# Tracing a nanobody's interface with a DUF7793 protein

The nanobody covers a helical face of its target, a DUF7793 domain-containing protein from an Anaerolineales bacterium. Leucine, valine and phenylalanine side chains line this face, and polar loops border it. All structures and binding outcomes here are computed, not measured.

Target sequence: MPELTETSYGRIYQHDNGIIYIHVNDNVSLDLPDAIQIVADIRAFDSSGKARLLVVQGANNDMSFAAQTHLSKAKVLECFALVVQSRLQAEVAQFFVNLMKMFRSSFEMRIFYQLIPAETWLTQFHE

Starting nanobody: QVQLQESGGGLVQAGGSLRLSCAASGNISSNDIMGWYRQAPGKEREFVAAINSEGITNYADSVKGRFTISRDNAKNTVYLQMNSLKPEDTAVYYCASLQRDYWGQGTQVTVSS

Predicted starting complex, target first:
């Protein structure tokens, strides 16, 4: 069973396949300290700088611009799959994609509506 | 309890302009993303424009260059400036809080040829 870490932003663990999973809490506002902790937690599970991350979005939450900026500049990932539950969450996620392009992020991000396609993309990711 | 109230709709000739306003009341998060959607008769509700807390915007391709979304955080108000209006812009326009899933009642925009 993967070791689960409970945090203020949600739950994080690394699966046997090497993918790091984050399940974001419902009803939270995430700020810069949360973003700093997320990056530190990812690095603790995978120090390569090329972690593969799967995030399951929670309901009714948001993230400050400072937090988004910190995550978009992070140097700990090579790819990031976000699993969303609605079209509105997908529209919100498009702002993150645009911010990543603005800051020329070192990782690729994709949005999915289902867990299995997200996992498939991450396991098959090359480069 | 958040309520969104649209205003500024109406009848306008093709090529004309309208400015929609959306006033938010209640405890809306300063991190929220606000947007405009529209629904024409017999069609699905479609995305028009959205703006985040820092003023970064996203637009549907069909309105780029013609519509401008803006916000006044001090007044909790979002605006949609609509220029070069076309008959195909005729719809009920809805203001939305995208991260919190709140919707206004809608305001009618009718563009005559």
């Amino acid at each position: 069973m993967p070791e689960l870490t409970e945090t203020s932003y949600g739950r994080i663990y690394q699966h046997d396949n090497g993918i790091i999973y984050i399940h974001v809490n419902d009803n939270v506002s995430l700020d810069l300290p949360d973003a700093i902790q997320i990056v530190a937690d990812i690095r603790a599970f995978d120090s390569s700088g090329k972690a593969r991350l799967l995030v399951v979005q929670g309901a009714n939450n948001d993230m400050s611009f400072a937090a988004q900026t910190h995550l978009s500049k992070a140097k700990v990932l090579e790819c990031f799959a976000l699993v969303v539950q609605s079209r509105l969450q997908a529209e919100v996620a498009q702002f993150f994609v645009n911010l990543m392009k603005m800051f020329r992020s070192s990782f690729e991000m994709r949005i999915f509506y289902q867990l299995i396609p997200a996992e498939t993309w991450l396991t098959q990711f090359h480069e | 309890q958040v309520q969104l109230q649209e205003s500024g709709g109406g009848l306008v000739q093709a090529g004309g302009s309208l400015r929609l306003s959306c006033a938010a009341s209640g405890n809306i998060s300063s991190n929220d993303i606000m947007g405009w959607y529209r629904q024409a008769p017999g069609k699905e509700r479609e995305f028009v424009a959205a703006i985040n807390s820092e003023g970064i915007t996203n637009y549907a391709d069909s309105v780029k260059g013609r519509f401008t979304i803006s916000r006044d955080n001090a007044k909790n108000t979002v605006y949609l400036q609509m220029n070069s209006l076309k008959p195909e812009d005729t719809a009920v326009y809805y203001c939305a809080s995208l991260q919190r899933d709140y919707w206004g009642q809608g305001t009618q925009v009718t563009v005559s040829s």

Numbering runs sequentially along each chain, without an antibody scheme. Each step alters the working design, the best binder so far.

## Step 1: I33->R

In CDR1, the binder's I33 rests against target V92 and F95. Can arginine take its place?

Result: The variant scores far below the working design, with no reliable pose. A charge is probably unwelcome on this nonpolar patch.

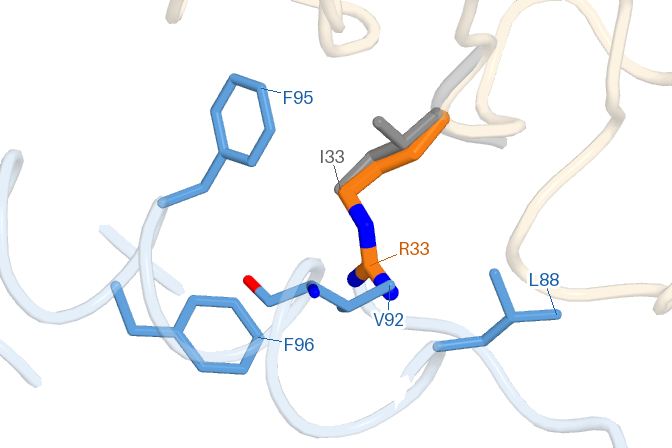
I33->R, overlaid on the earlier pose near target V92 and F95, with the old side chain gray, the new one orange and target residues blue. Here and below, any dashes link polar atoms that lie close in one sampled model; the text goes by what most predictions agree on, which may be fewer bonds.

## Step 2: N31->Y

Also in CDR1, N31 hydrogen-bonds to target D62 and lies against D62, M63 and S64. What does an aromatic ring do here?

Result: It scores below the working design. Y31 holds no steady contact, and the binder's S29 loses its hydrogen bond to target D62. The ring seems poorly suited to this polar loop.

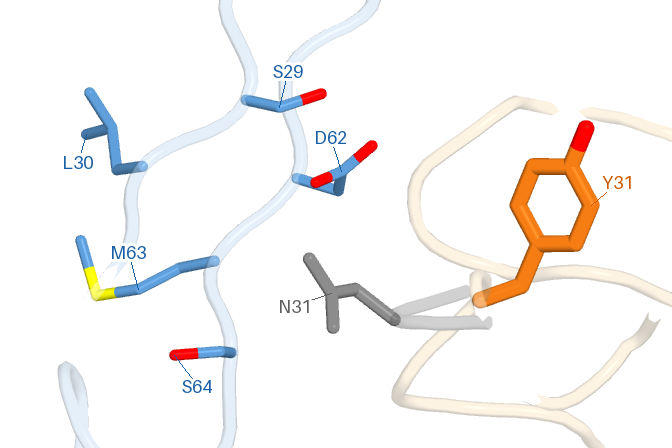
N31->Y beside target D62, M63 and S64.

## Step 3: L98->E

L98, in CDR3, touches target V92. Is there a place here for an acid?

Result: Glutamate scores far below leucine, and the pose is uncertain. Likely costs are burying a charge and approaching the target's acidic E91.

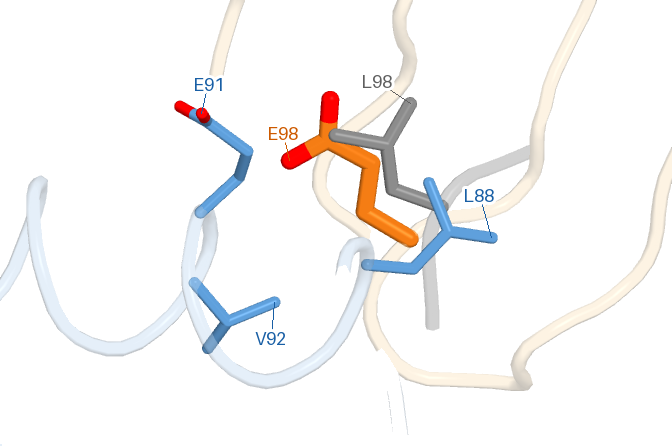
L98->E near target L88, E91 and V92.

## Step 4: R100->A

CDR3's R100 hydrogen-bonds to target S29 and N60 and forms a salt bridge with D62. How does alanine compare?

Result: The change scores far below the working design, leaving no dependable pose. A methyl group can make none of those polar bonds, which probably anchor CDR3.

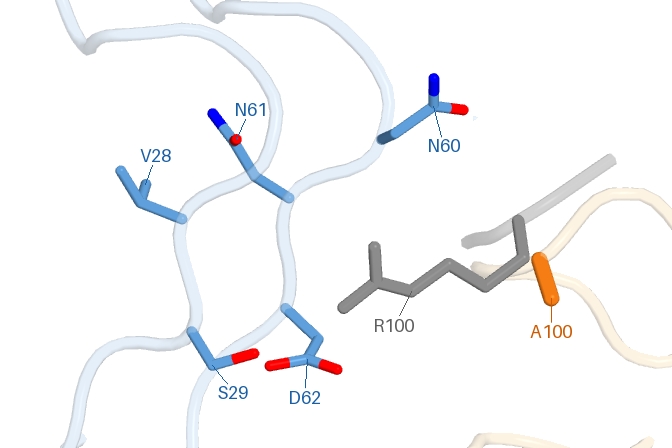
R100->A near target S29, N60 and D62.

## Step 5: N31->R

Binder N31 still contacts target D62 through S64. What follows from a long, positive side chain?

Result: Arginine scores above asparagine and joins the working design. R31 forms salt bridges with target D31 and D62, hydrogen-bonds to the L30 backbone and touches S64. Pairing with both acids plausibly outweighs the loss of binder S29's hydrogen bond.

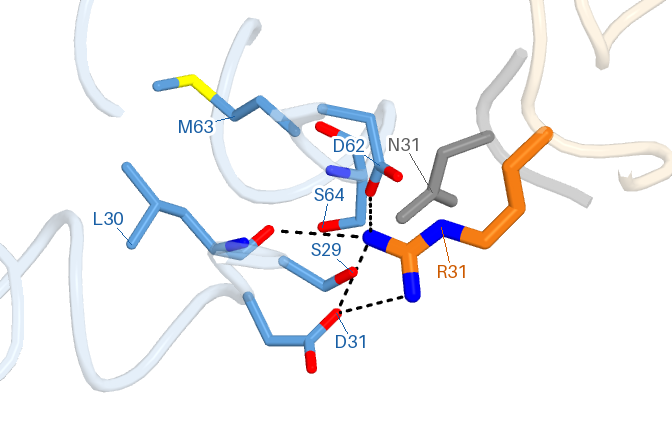
N31->R beside target L30, D31, D62 and S64.

## Step 6: R100->Q

Binder R100 now hydrogen-bonds to target N60 and keeps its salt bridge with D62. Can neutral, polar glutamine do the job?

Result: This variant scores far below the working design. Q100 only grazes N60, and the salt bridge is gone. Together with alanine, it suggests that arginine's charge and reach matter.

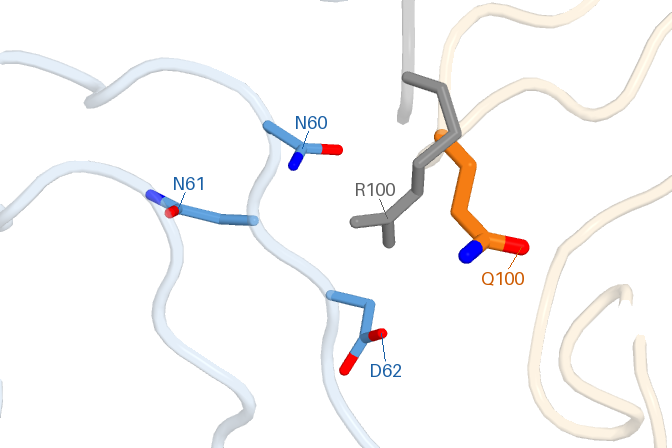
R100->Q near target N60, N61 and D62.

## Step 7: A96->W

At the base of CDR3, A96 sits against target L88. What happens with a much larger hydrophobic group?

Result: Tryptophan scores far below alanine, and no trustworthy pose emerges. There is probably too little room for its rings.

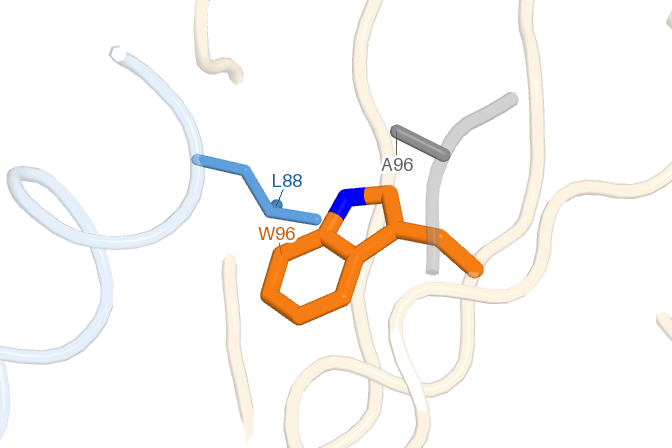
A96->W next to target L88.

## Step 8: I56->L

I56, in CDR2, leans on target F65. Does moving the side chain's branch point matter?

Result: The two score about level, so isoleucine stays. L56 also meets F65, apparently offering a comparable nonpolar surface.

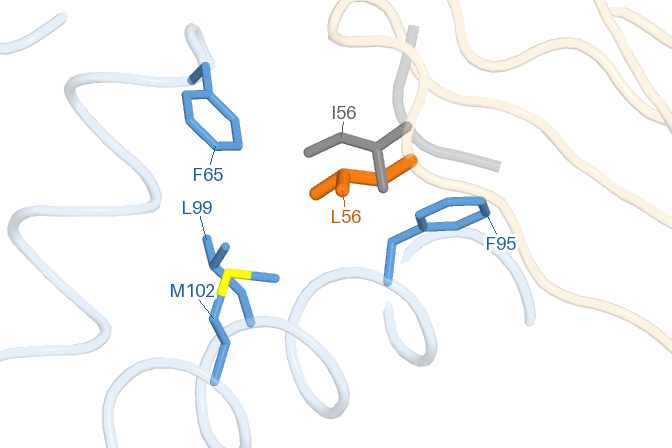
I56->L near target F65 and F95.

## Step 9: S97->V

S97, in CDR3, only brushes target L88. How does hydrophobic valine fare?

Result: It scores about even with the working design and is not kept. V97 has no lasting target contact, so this position probably contributes little directly.

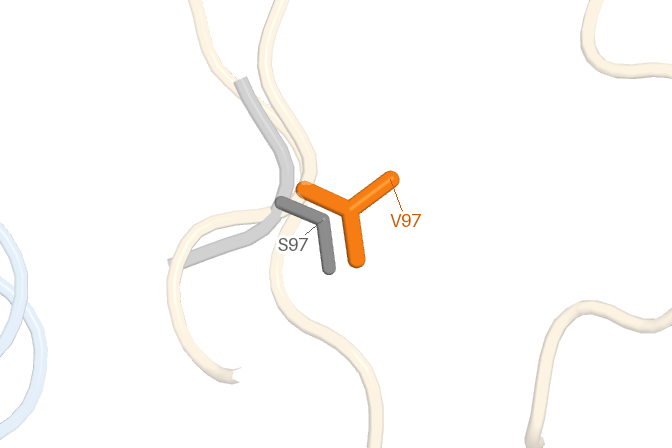
S97->V, with no target residue close enough to draw.

## Step 10: R31->G

Binder R31 pairs with target D31 and D62 and contacts L30 and S64. What if the side chain is removed?

Result: Glycine scores far below arginine. It merely skims target M63, S64, F65 and Q68, and the missing salt bridges are the likely cause.

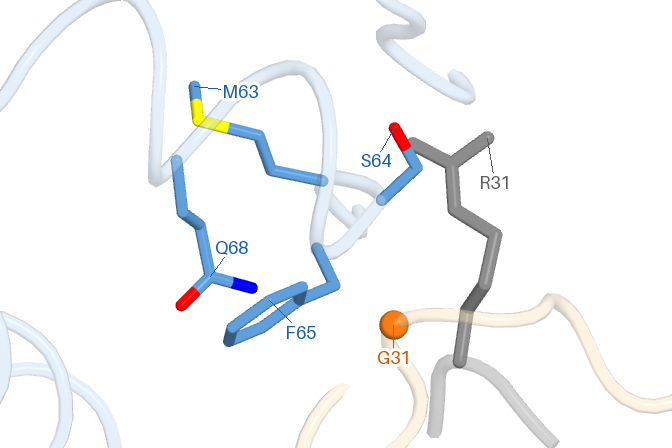
R31->G, with the old binder overlaid on the new pose, near target M63, S64, F65 and Q68.

## Step 11: R31->D

Binder R31 still faces target D31 and D62. What comes of reversing its charge?

Result: The variant scores far below the working design and has no credible pose. Repulsion from the two target aspartates is a natural explanation.

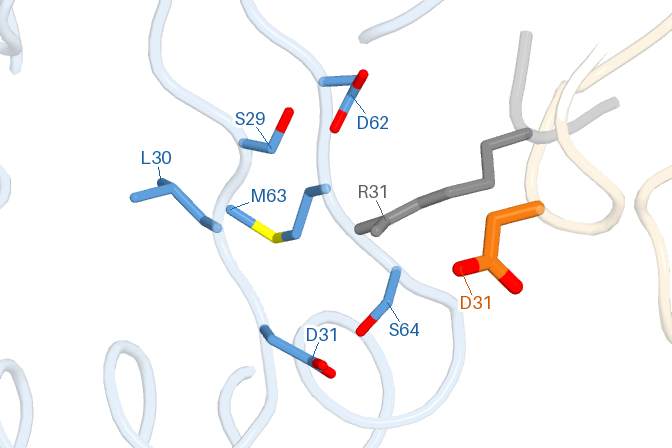
R31->D near target D31 and D62.

## Step 12: D101->E

In the working design, CDR3's D101 hydrogen-bonds to target S86. Does one more methylene make a difference?

Result: Glutamate scores above aspartate and is carried forward. E101 keeps the S86 bond while also lying against L88. Its extra length probably lets it serve both partners.

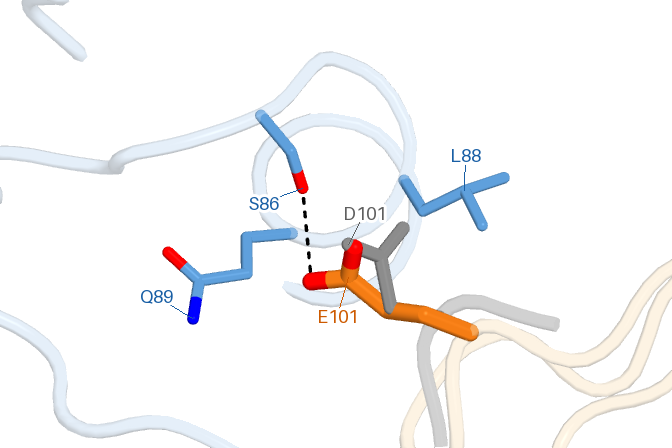
D101->E beside target S86 and L88.

## Step 13: L98->Y

Binder L98 now nestles against target L88, E91 and V92. Can tyrosine fill the same space?

Result: It scores far below the working design. Y98 touches L88 and E91 but loses V92, and new hydrogen bonds from binder Q99 and R100 do not compensate. A flat ring probably fits this helix less well than leucine.

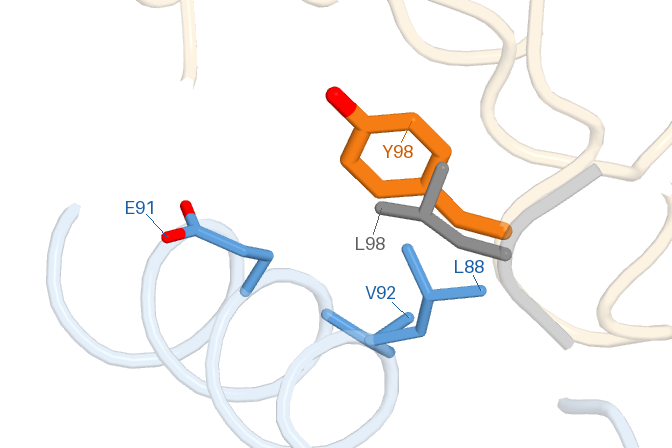
L98->Y against target L88, E91 and V92.

## Step 14: I56->M

Binder I56 now touches both target F65 and F95. How does unbranched methionine compare?

Result: This change scores above the working design and is adopted. M56 meets the same rings, and binder N58 gains a hydrogen bond to target E91. Flexibility may improve the fit where leucine did not, though the contacts do not settle the reason.

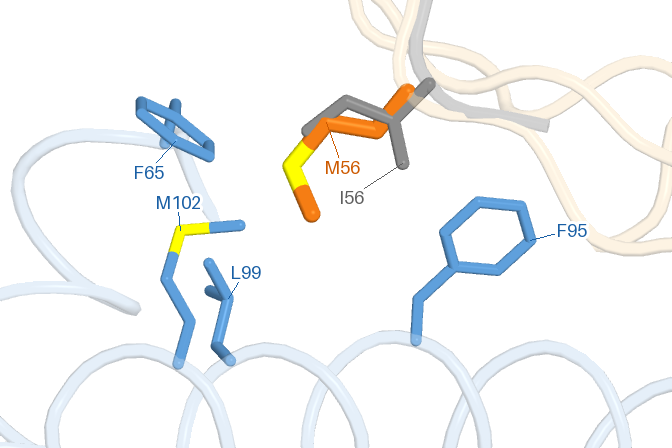
I56->M near target F65 and F95.

## Step 15: R31->Y

With E101 and M56 in place, binder R31 bridges target D31 and D62 and touches S64. How does tyrosine do in this setting?

Result: Tyrosine scores below arginine. As in step 2, it finds no stable contact, presumably because a neutral ring cannot replace the charge pairing.

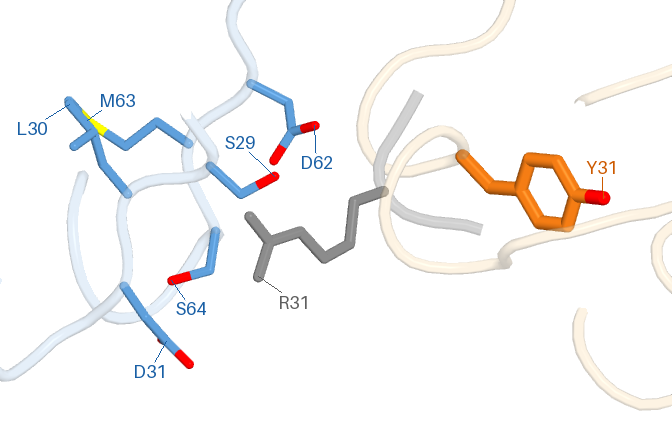
R31->Y near target D31, D62 and S64.

## Step 16: R31->G

Binder R31 retains those salt bridges and its S64 contact. What does glycine do alongside E101 and M56?

Result: It scores below the working design, by less than in step 10. G31 hardly reaches the target, and hydrogen bonds from binder R100 to target N60 and binder E101 to target S86 are lost. The missing charge again seems the likeliest cause.

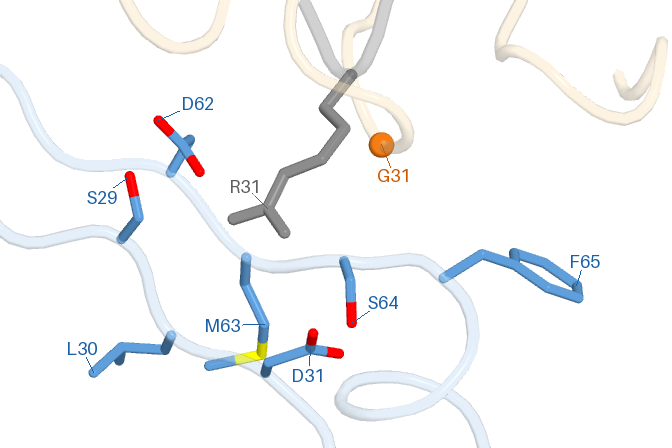
R31->G near target D31, D62, S64 and F65.

## What this target wants

The best design overall is N31->R + I56->M + D101->E. It scores far above the start, with a confidently predicted interface.

Final nanobody: QVQLQESGGGLVQAGGSLRLSCAASGNISSRDIMGWYRQAPGKEREFVAAINSEGMTNYADSVKGRFTISRDNAKNTVYLQMNSLKPEDTAVYYCASLQREYWGQGTQVTVSS

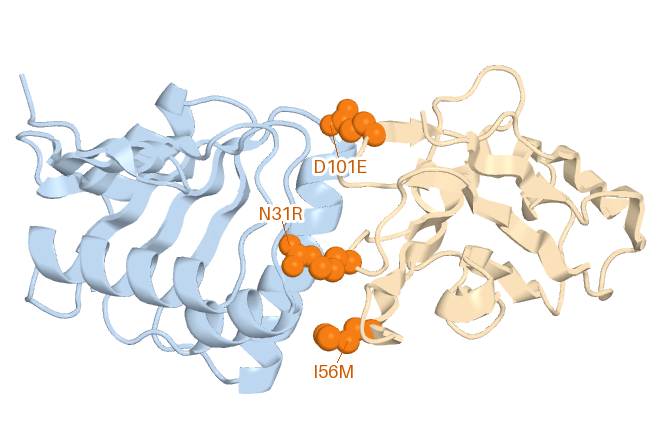
The final complex, with the target pale blue, the binder pale orange and the changed side chains as orange spheres.

At the acidic loops, the predictions favor arginine at binder positions 31 and 100. Both pair with target D62, while R31 also reaches D31 and R100 bonds to N60.

On the helical face, they favor aliphatic side chains: binder I33 against target V92 and F95, L98 against L88 and V92, and M56 against F65 and F95. At position 101, glutamate is preferred over aspartate, spanning target S86 and L88. The binder's framework Y37 and W103 also cover L88, but were not varied.

For predicted binding, avoid arginine at binder position 33, glutamate or tyrosine at 98, tryptophan's bulk at 96, and any loss of positive charge at 31 or 100.